# Fitting a nanobody to the helices of a Halobaculum repeat protein

A helical protein surface poses an awkward chemical problem. On this one, small nonpolar side chains lie among hydroxyl groups, a histidine and charges of both signs, so a binder has to cover the greasy parts without stranding the polar ones away from water. The target was a tetratricopeptide repeat-containing protein from Halobaculum, and the binder was a nanobody. Every structure and binding outcome here was computed, and none was measured in an experiment.

Target sequence: MPDDEDDATDPTGLPAPAAPDDHPADVESALTHLVKSARDAVREGRPDEAVAAVDTARTVARNKLPDGAWAERIVHGCDRVADLAADDPPVAIEYLDAMRRRLP

Starting nanobody: EVQLVESGGGLVQPGRSLTLSCAASGFTFDPYFMGWYRQAPGKQRELVAAIVGEYAVYADSVKGRFTISRDNAKNSIYLQMNSLRPEDTALYYCAALPSLRPPRFYWGQGTQVTVSS

Folding the sequences together gives this model.
């Protein structure tokens, strides 16, 4: 396992990459399903639900992910989706798909 | 069917406390996420507090004043709101992302909290 603890990822392993500090499965699972829920809401014309889902994901990321590039990319994507979910759904979906690729 | 039923809202004076309750049914009480949102008139619904696994997360505006908790025996979560301010006035919603397929965000009907003299 390479890398420092705060930026620890395991992109080559079978298990999903874990955030440091013993709690990666619950946090990563919540983020993954929040991003999926937001994507479905955007596709189905429910931008208010998408915004709620990404606002929640941003808060989870800020509170529970270690500082670093991974957390920053999730937070950035959430902010972009919140801005775009109603006004440009296809671009919002591109951000959600990019975030999903960074989540196990 | 998933159901979330909030209770405990009311009218209180600034500086006082309230406890909100949310009883859940229709899924195994092991959601990916469960928490509280609020919506003031003319504003977007915003996250207040949530439980993710065994962790609590809070919006910055309520940290130190609000505490979320869970009682698995009652399939419930609670929001203890201390030091209430007029800007906490809102309709408070319980929300969950159950571990069901497809994973969908579910909302309660809301309970009103009004903080006023």
């Amino acid at each position: 396992m390479p890398d420092d603890e705060d930026d620890a990822t395991d992109p080559t392993g079978l298990p999903a990459p874990a955030a440091p500090d013993d709690h990666p499965a619950d946090v990563e699972s919540a983020l993954t399903h929040l991003v999926k829920s937001a994507r479905d809401a955007v596709r189905e014309g429910r931008p208010d639900e998408a915004v709620a889902a990404v606002d929640t994901a941003r808060t989870v990321a800020r509170n529970k992910l270690p500082d670093g590039a991974w957390a920053e990319r999730i937070v950035h994507g959430c902010d972009r989706v919140a801005d775009l979910a109603a006004d440009d759904p296809p671009v919002a979906i591109e951000y959600l798909d990019a975030m999903r690729r960074r989540l196990p | 069917e998933v159901q979330l039923v909030e209770s405990g809202g009311g009218l209180v004076q600034p500086g006082r406390s309230l406890t909100l309750s949310c009883a859940a049914s229709g899924f195994t009480f092991d959601p990916y996420f469960m928490g509280w949102y609020r919506q003031a008139p003319g504003k977007q619904r915003e996250l207040v507090a949530a439980i993710v696994g065994e962790y609590a997360v809070y919006a910055d505006s309520v940290k130190g004043r609000f505490t979320i908790s869970r009682d698995n025996a009652k399939n419930s979560i609670y929001l203890q709101m201390n030091s209430l301010r007029p800007e906490d006035t809102a309709l408070y919603y319980c929300a969950a992302l159950p571990s069901l397929r497809p994973p969908r965000f579910y909302w309660g009907q809301g309970t009103q909290v009004t903080v006023s003299s």

In the starting model, all three binding loops met the target. CDR1 lay against target H33 and T56, CDR2 reached T59, V60, N63 and K64, and CDR3 covered H33, L34 and A53. Nanobody framework residues Y37, L47 and W107 added contacts from target A52 to T59.

A script chose the mutations, and each mutant was built on the running best and compared with it. Mutated residues always belong to the nanobody.

## Y32V

Y32, in CDR1, rested against target H33 and formed a hydrogen bond with it. The valine mutant was a poorer predicted binder and was dropped.

V32 still touched the histidine but could not make that bond. Elsewhere, nanobody Y55 lost target V27, and nanobody L97 lost target L34. These losses probably added up, with nothing in this mutant to offset them.

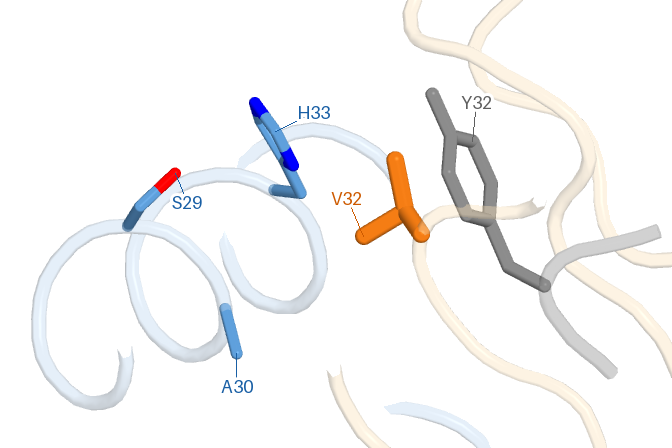
Y32V is shown with the old side chain in gray, the new one in orange, and target S29, A30 and H33 in blue. Dashes in these pictures mark polar contacts in a single prediction; the text follows the consensus of the predictions, so the two can differ.

## Y32I + V52L + E54G + Y55N

Besides the H33-binding tyrosine, this mutant changed three CDR2 residues. V52 and E54 only grazed the target, while Y55 hydrogen-bonded to target H23 and lay against V27 and K64. Predicted affinity was about the same, so the starting design stayed.

I32 touched target A30 and H33, L52 reached V27, A30 and V60, and both N55 and the G54 backbone bonded to D26. The new contacts may have balanced the lost tyrosine bonds.

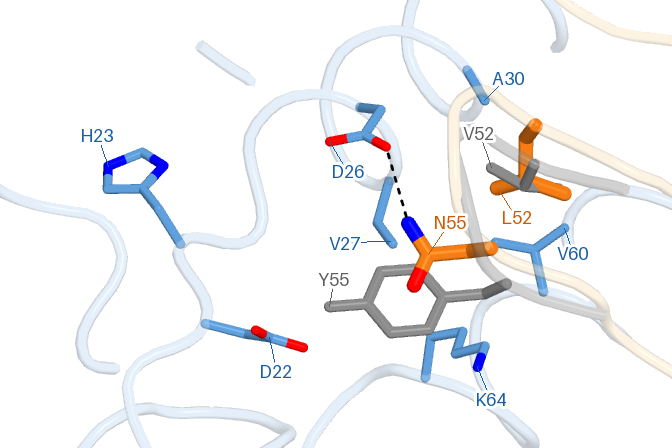
Y55N and V52L are shown with target residues including D26, V27, A30 and V60.

## Y32S + Y55S + A56T + F105W

Y32 and Y55 each bonded to a target histidine, the A56 backbone bonded to target K64, and F105 in CDR3 covered target L34 and A53. The mutant was neither a better nor a poorer predicted binder, and was not kept.

Both serines made only faint contact, and T56 preserved the backbone bond. W105 kept the old ring's partners, added target E49 and hydrogen-bonded to S37, perhaps compensating for the serines.

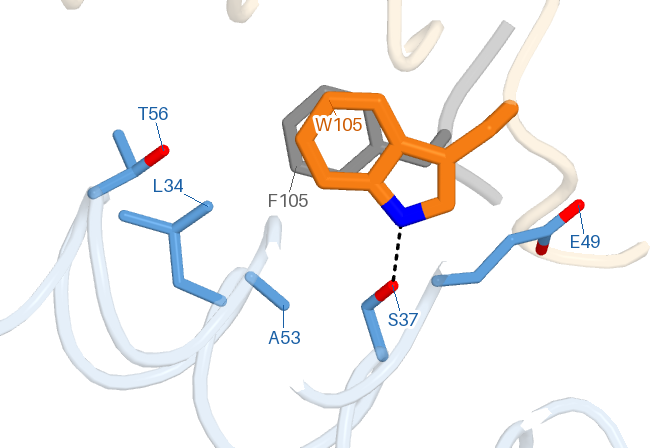
F105W is shown with target L34, S37, E49, A53 and T56.

## Y55W + Y58N + L97D + F105Y

In CDR2, Y55 touched target H23, V27 and K64, and Y58 brushed T59 and N63. In CDR3, L97 and F105 both leaned on target L34. Predicted affinity was far lower.

The mutant could not be placed reliably on the target. Putting a charged aspartate where leucine had met target H33 and L34 is a plausible cause, since charges resist burial, but that mutation was never tested alone.

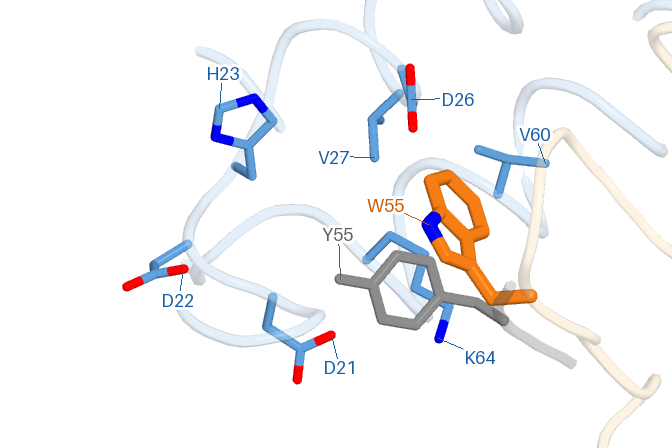
Y55W is shown with target residues including H23, V27 and K64.

## V52L

V52 sat at the edge of contact with target D26, V27, A30 and V60. Lengthening it to leucine left predicted affinity essentially unchanged, and the starting design remained the running best.

L52 settled against target A30 and V60. That nonpolar patch evidently had room for it, although filling the space brought no clear benefit by itself.

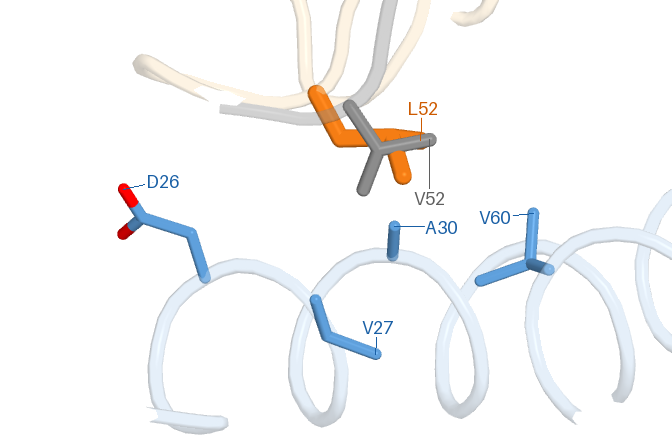
V52L is shown with target D26, V27, A30 and V60.

## Y32L + Y55S + V57L + R104E

Along with the two histidine-binding tyrosines, this mutant replaced V57, which nestled among target T59, V60, N63 and K64, and R104, which lay near the similarly charged target R46. It was expected to be a much weaker binder.

No dependable binding geometry emerged. Reversing the charge near target R46 sounds helpful, but any benefit was outweighed. Leucine may have been too large for position 57, though the cause could not be isolated.

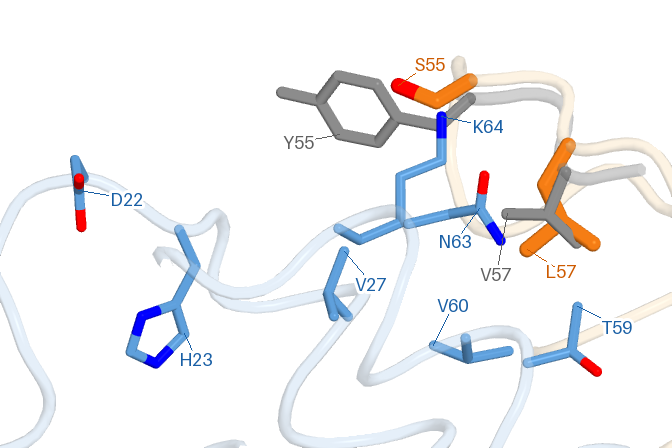
Y55S and V57L are shown with target residues including H23, T59, V60, N63 and K64.

## F33V

F33, in CDR1, pressed its ring against target T56. With valine there, the nanobody was a far better predicted binder, and this mutant became the running best.

V33 touched target L34 instead, while nanobody Y55 lost its contact with target V27. As the only mutation, F33V earned the credit. A compact nonpolar side chain probably fitted this surface more easily than a ring, although the contact changes hardly explain so large a gain.

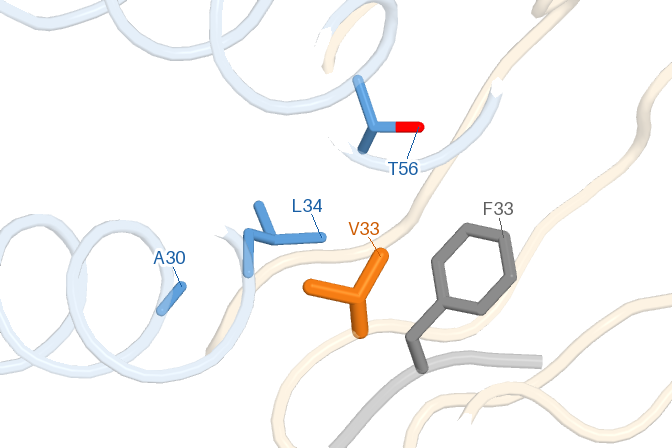
F33V is shown with target A30, L34 and T56.

## Y32Q + V57S + Y58T + F105V

With V33 now in place, Y32 still bonded to target H33, V57 sat against the stretch from T59 to K64, Y58 skimmed its edge, and F105 covered L34 and A53. This mutant was a far poorer predicted binder.

Its position on the target was too uncertain to assign contacts. Shrinking V57 and F105 together may have stripped nonpolar surface from two separate parts of the interface.

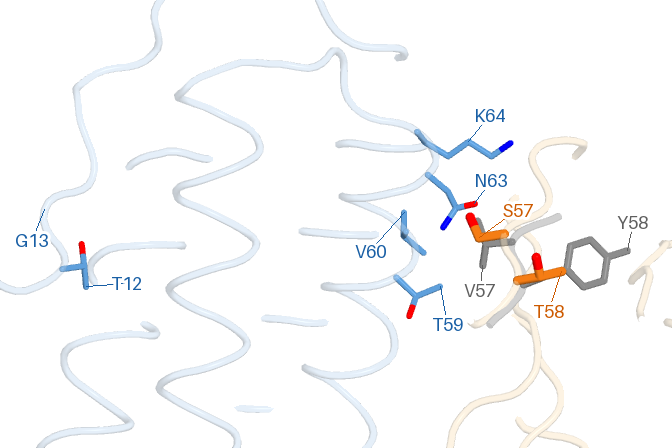
V57S and Y58T are shown with target residues including T59, V60, N63 and K64.

## Y32V + V52L + S99N + F105L

Y32 held target H33 and F105 spanned target L34 and A53, whereas V52 made only glancing contacts and S99, in CDR3, had no consistent partner. Predicted affinity barely moved, and the F33V design stayed the running best.

V32 touched target A30 and H33, L52 met V27, A30 and V60, and N99 just reached H33. L105 kept target A53 but lost L34. Gains around A30 may have cancelled the loss of the two rings.

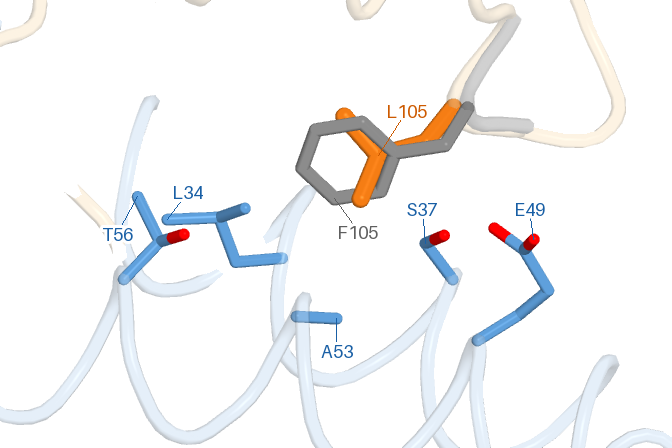
F105L is shown with target L34, S37, E49, A53 and T56.

## V52Y + A56E + V57L + R104Y

V52 lay loosely by target A30 and V60, A56 now only brushed K64, V57 sat against T59, V60, N63 and K64, and R104 was close to R46. The result was expected to be a much weaker binder.

The model offered no trustworthy placement. Both mutants carrying V57L had now fared badly, which hints at a size limit there, but the bulky tyrosine at position 52 could equally have crowded the interface.

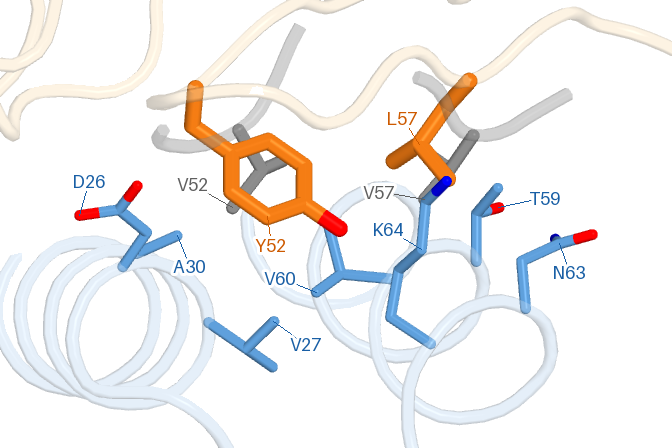
V57L and V52Y are shown with target residues including A30, T59, V60 and K64.

## Y32D + Y55S + A56T + P102E

Y32 bonded to target H33, Y55 leaned on K64, and A56 and P102 lightly touched K64 and D40, respectively. Predicted affinity was lower than for the running best.

D32 kept the hydrogen bond, S55 kept the contact with target K64, and the T56 backbone bonded to that lysine, so the contacts do not explain the decline. One possibility is that the added negative charges suited this acidic target poorly.

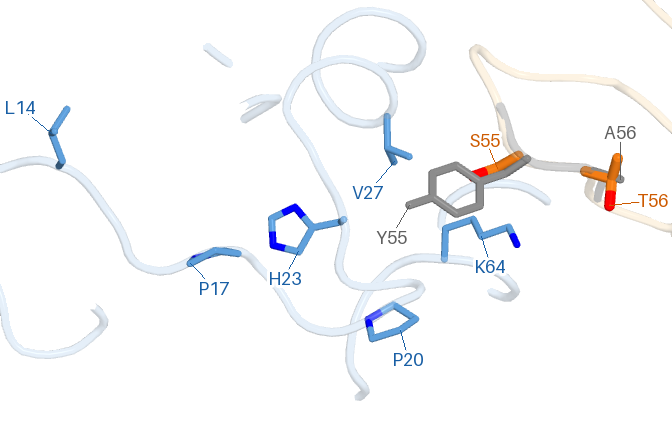
Y55S and A56T are shown with target residues including H23, V27 and K64.

## Y55F + Y58S + P103A + F105N

Y55 touched target K64, and Y58 grazed T59 and N63. In CDR3, P103 rested on target H33 and K36, and F105 on L34 and A53. Replacing all four gave a poorer predicted binder.

The nanobody shifted on the target. F55 spread over a wider patch, and the other new residues made backbone hydrogen bonds. However, nanobody Y32 lost its bond to target H33, L97 left that histidine, and V33 left target L34. Loosening the hold on this helix probably cost more than the new contacts returned.

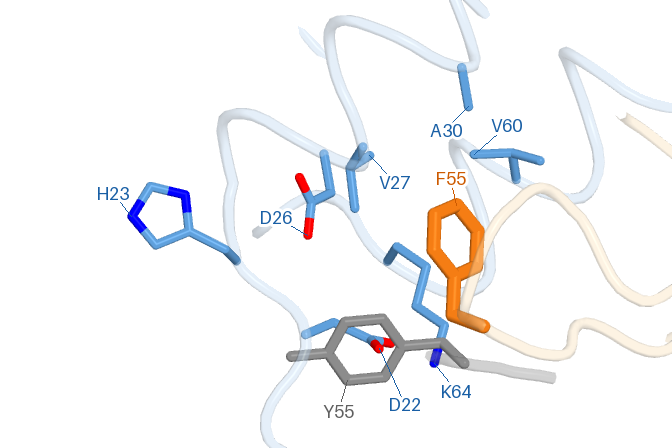
Y55F is shown with target residues including D22, V27, A30, V60 and K64.

## Y32V + V52L + Y55N + R101P

Y32 bonded to target H33, V52 scarcely reached the patch around A30, Y55 touched K64, and R101 in CDR3 had no regular partner. This combination was a better predicted binder and became the running best.

V32 and N55 stayed against target H33 and K64, respectively, and L52 met A30 and V60. Nanobody V33 gained target A30, L97 gained S37, and the E54 backbone bonded to D26, although P103 left H33. P101 made no lasting contact but may have stiffened its loop. On the starting design, Y32V alone had hurt and V52L alone had been neutral, so their effects may depend on the surrounding sequence.

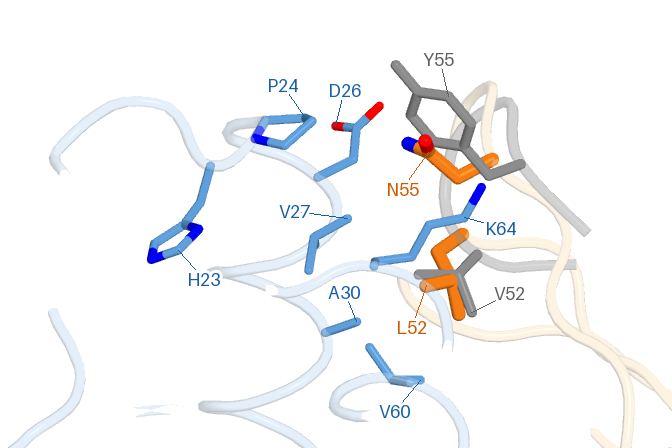
Y55N and V52L are shown with target residues including D26, A30, V60 and K64.

## F29S + A56T + S99N + P102R

In the new running best, the backbones of A56 and S99 bonded to target K64 and H33, respectively, while F29 and P102 had no stable contacts. Predicted affinity was higher, and all four mutations were carried forward.

R102 formed salt bridges with target D40 and E44. N99 hydrogen-bonded to target H33, T56 kept the backbone bond, and S29 remained unengaged. Nanobody P103 also returned to the histidine. Pairing arginine with the acidic patch is the likeliest explanation, though no mutant isolated it.

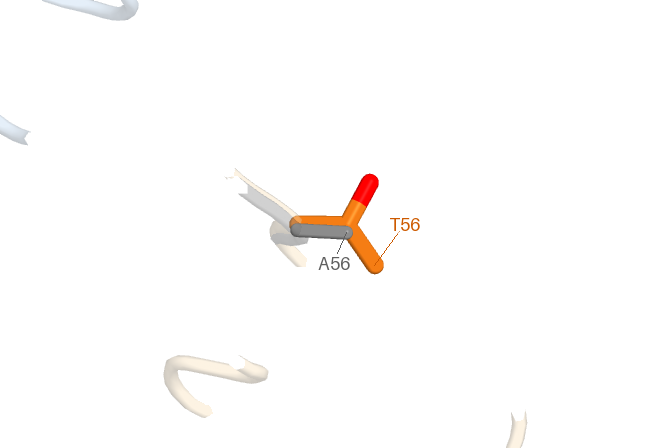
A56T is shown alone, with no target residue near enough to be drawn.

## V33K + P98Q + R102K + P103S

V33 sat against target A30 and L34, P98 brushed H33, R102 bridged D40 and E44, and P103 touched H33 and K36 while its backbone bonded to S37. The mutant was a far poorer predicted binder and was discarded.

K33 only grazed target H33, S103 touched S37, and neither Q98 nor K102 held a contact. Lysine was probably a bad match for the nonpolar site that V33 had filled. A positive charge at position 102 was not enough to preserve the salt bridges in this setting.

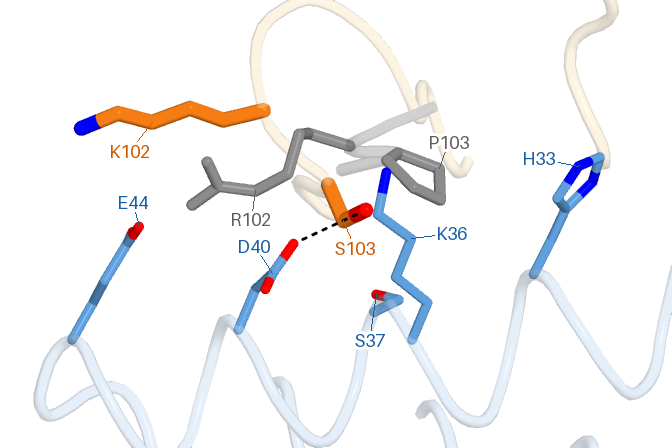
P103S and R102K are shown with target H33, K36, S37, D40 and E44.

## V32P + N99D + P101S + R102Q

V32 touched target H33, N99 bonded to it, the P101 backbone now bonded to K36, and R102 paired with D40 and E44. Predicted affinity came out much lower, leaving the running best in place.

P32 still met the histidine, but D99 hardly did, and S101 and Q102 lost their partners. Neutral glutamine cannot form salt bridges, and removing the proline may have loosened CDR3, so several mutations could share the blame.

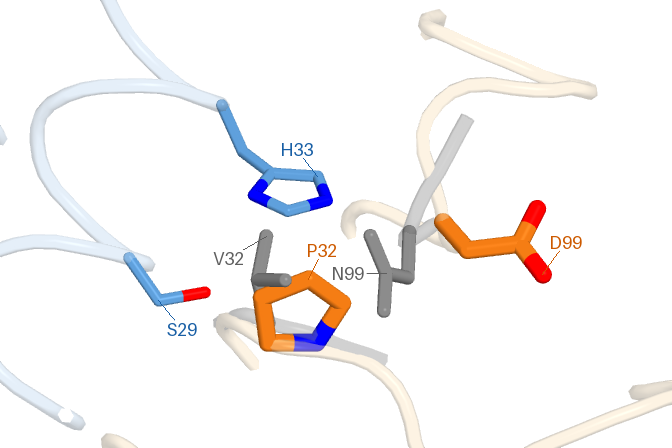
V32P and N99D are shown with target S29 and H33, with the old nanobody superimposed on the new pose.

## The final design

The best design overall was F29S + Y32V + F33V + V52L + Y55N + A56T + S99N + R101P + P102R. It was a far better predicted binder than the start, and its interface was modelled with confidence.

Final nanobody: EVQLVESGGGLVQPGRSLTLSCAASGFTSDPVVMGWYRQAPGKQRELVAAILGENTVYADSVKGRFTISRDNAKNSIYLQMNSLRPEDTALYYCAALPNLPRPRFYWGQGTQVTVSS

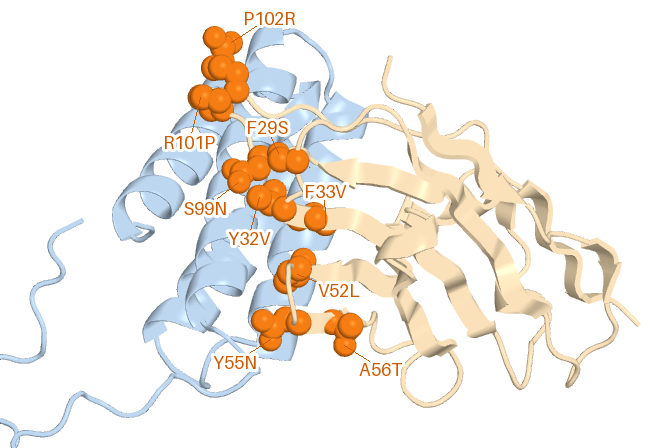
The final complex is shown with the target in pale blue, the nanobody in pale orange, and side chains that differ from the start as orange spheres.

## What this target wants from a binder

The predictions favored a nonpolar center built largely from compact side chains. The clearest evidence was for valine at nanobody position 33, facing target A30 and L34. Around it, L52 and V57 covered target V60, L97 covered H33 and L34, and F105 spanned L34 and A53. Framework residues Y37, L47 and W107 kept their contacts but were never varied.

At the edges, the favored design paired R102 with target D40 and E44, placed N99 by H33, and held prolines at positions 101 and 103. Its CDR2 backbone bonded to target D26, N63 and K64. Nanobody positions 32 and 55 could do without tyrosine in suitable combinations.

The predictions argued against phenylalanine at position 33. More tentatively, because the mutations came in groups, they disfavored a charge at position 33 or 97, replacing V57, shrinking F105 to valine or asparagine, and disturbing the proline-arginine-proline stretch of CDR3.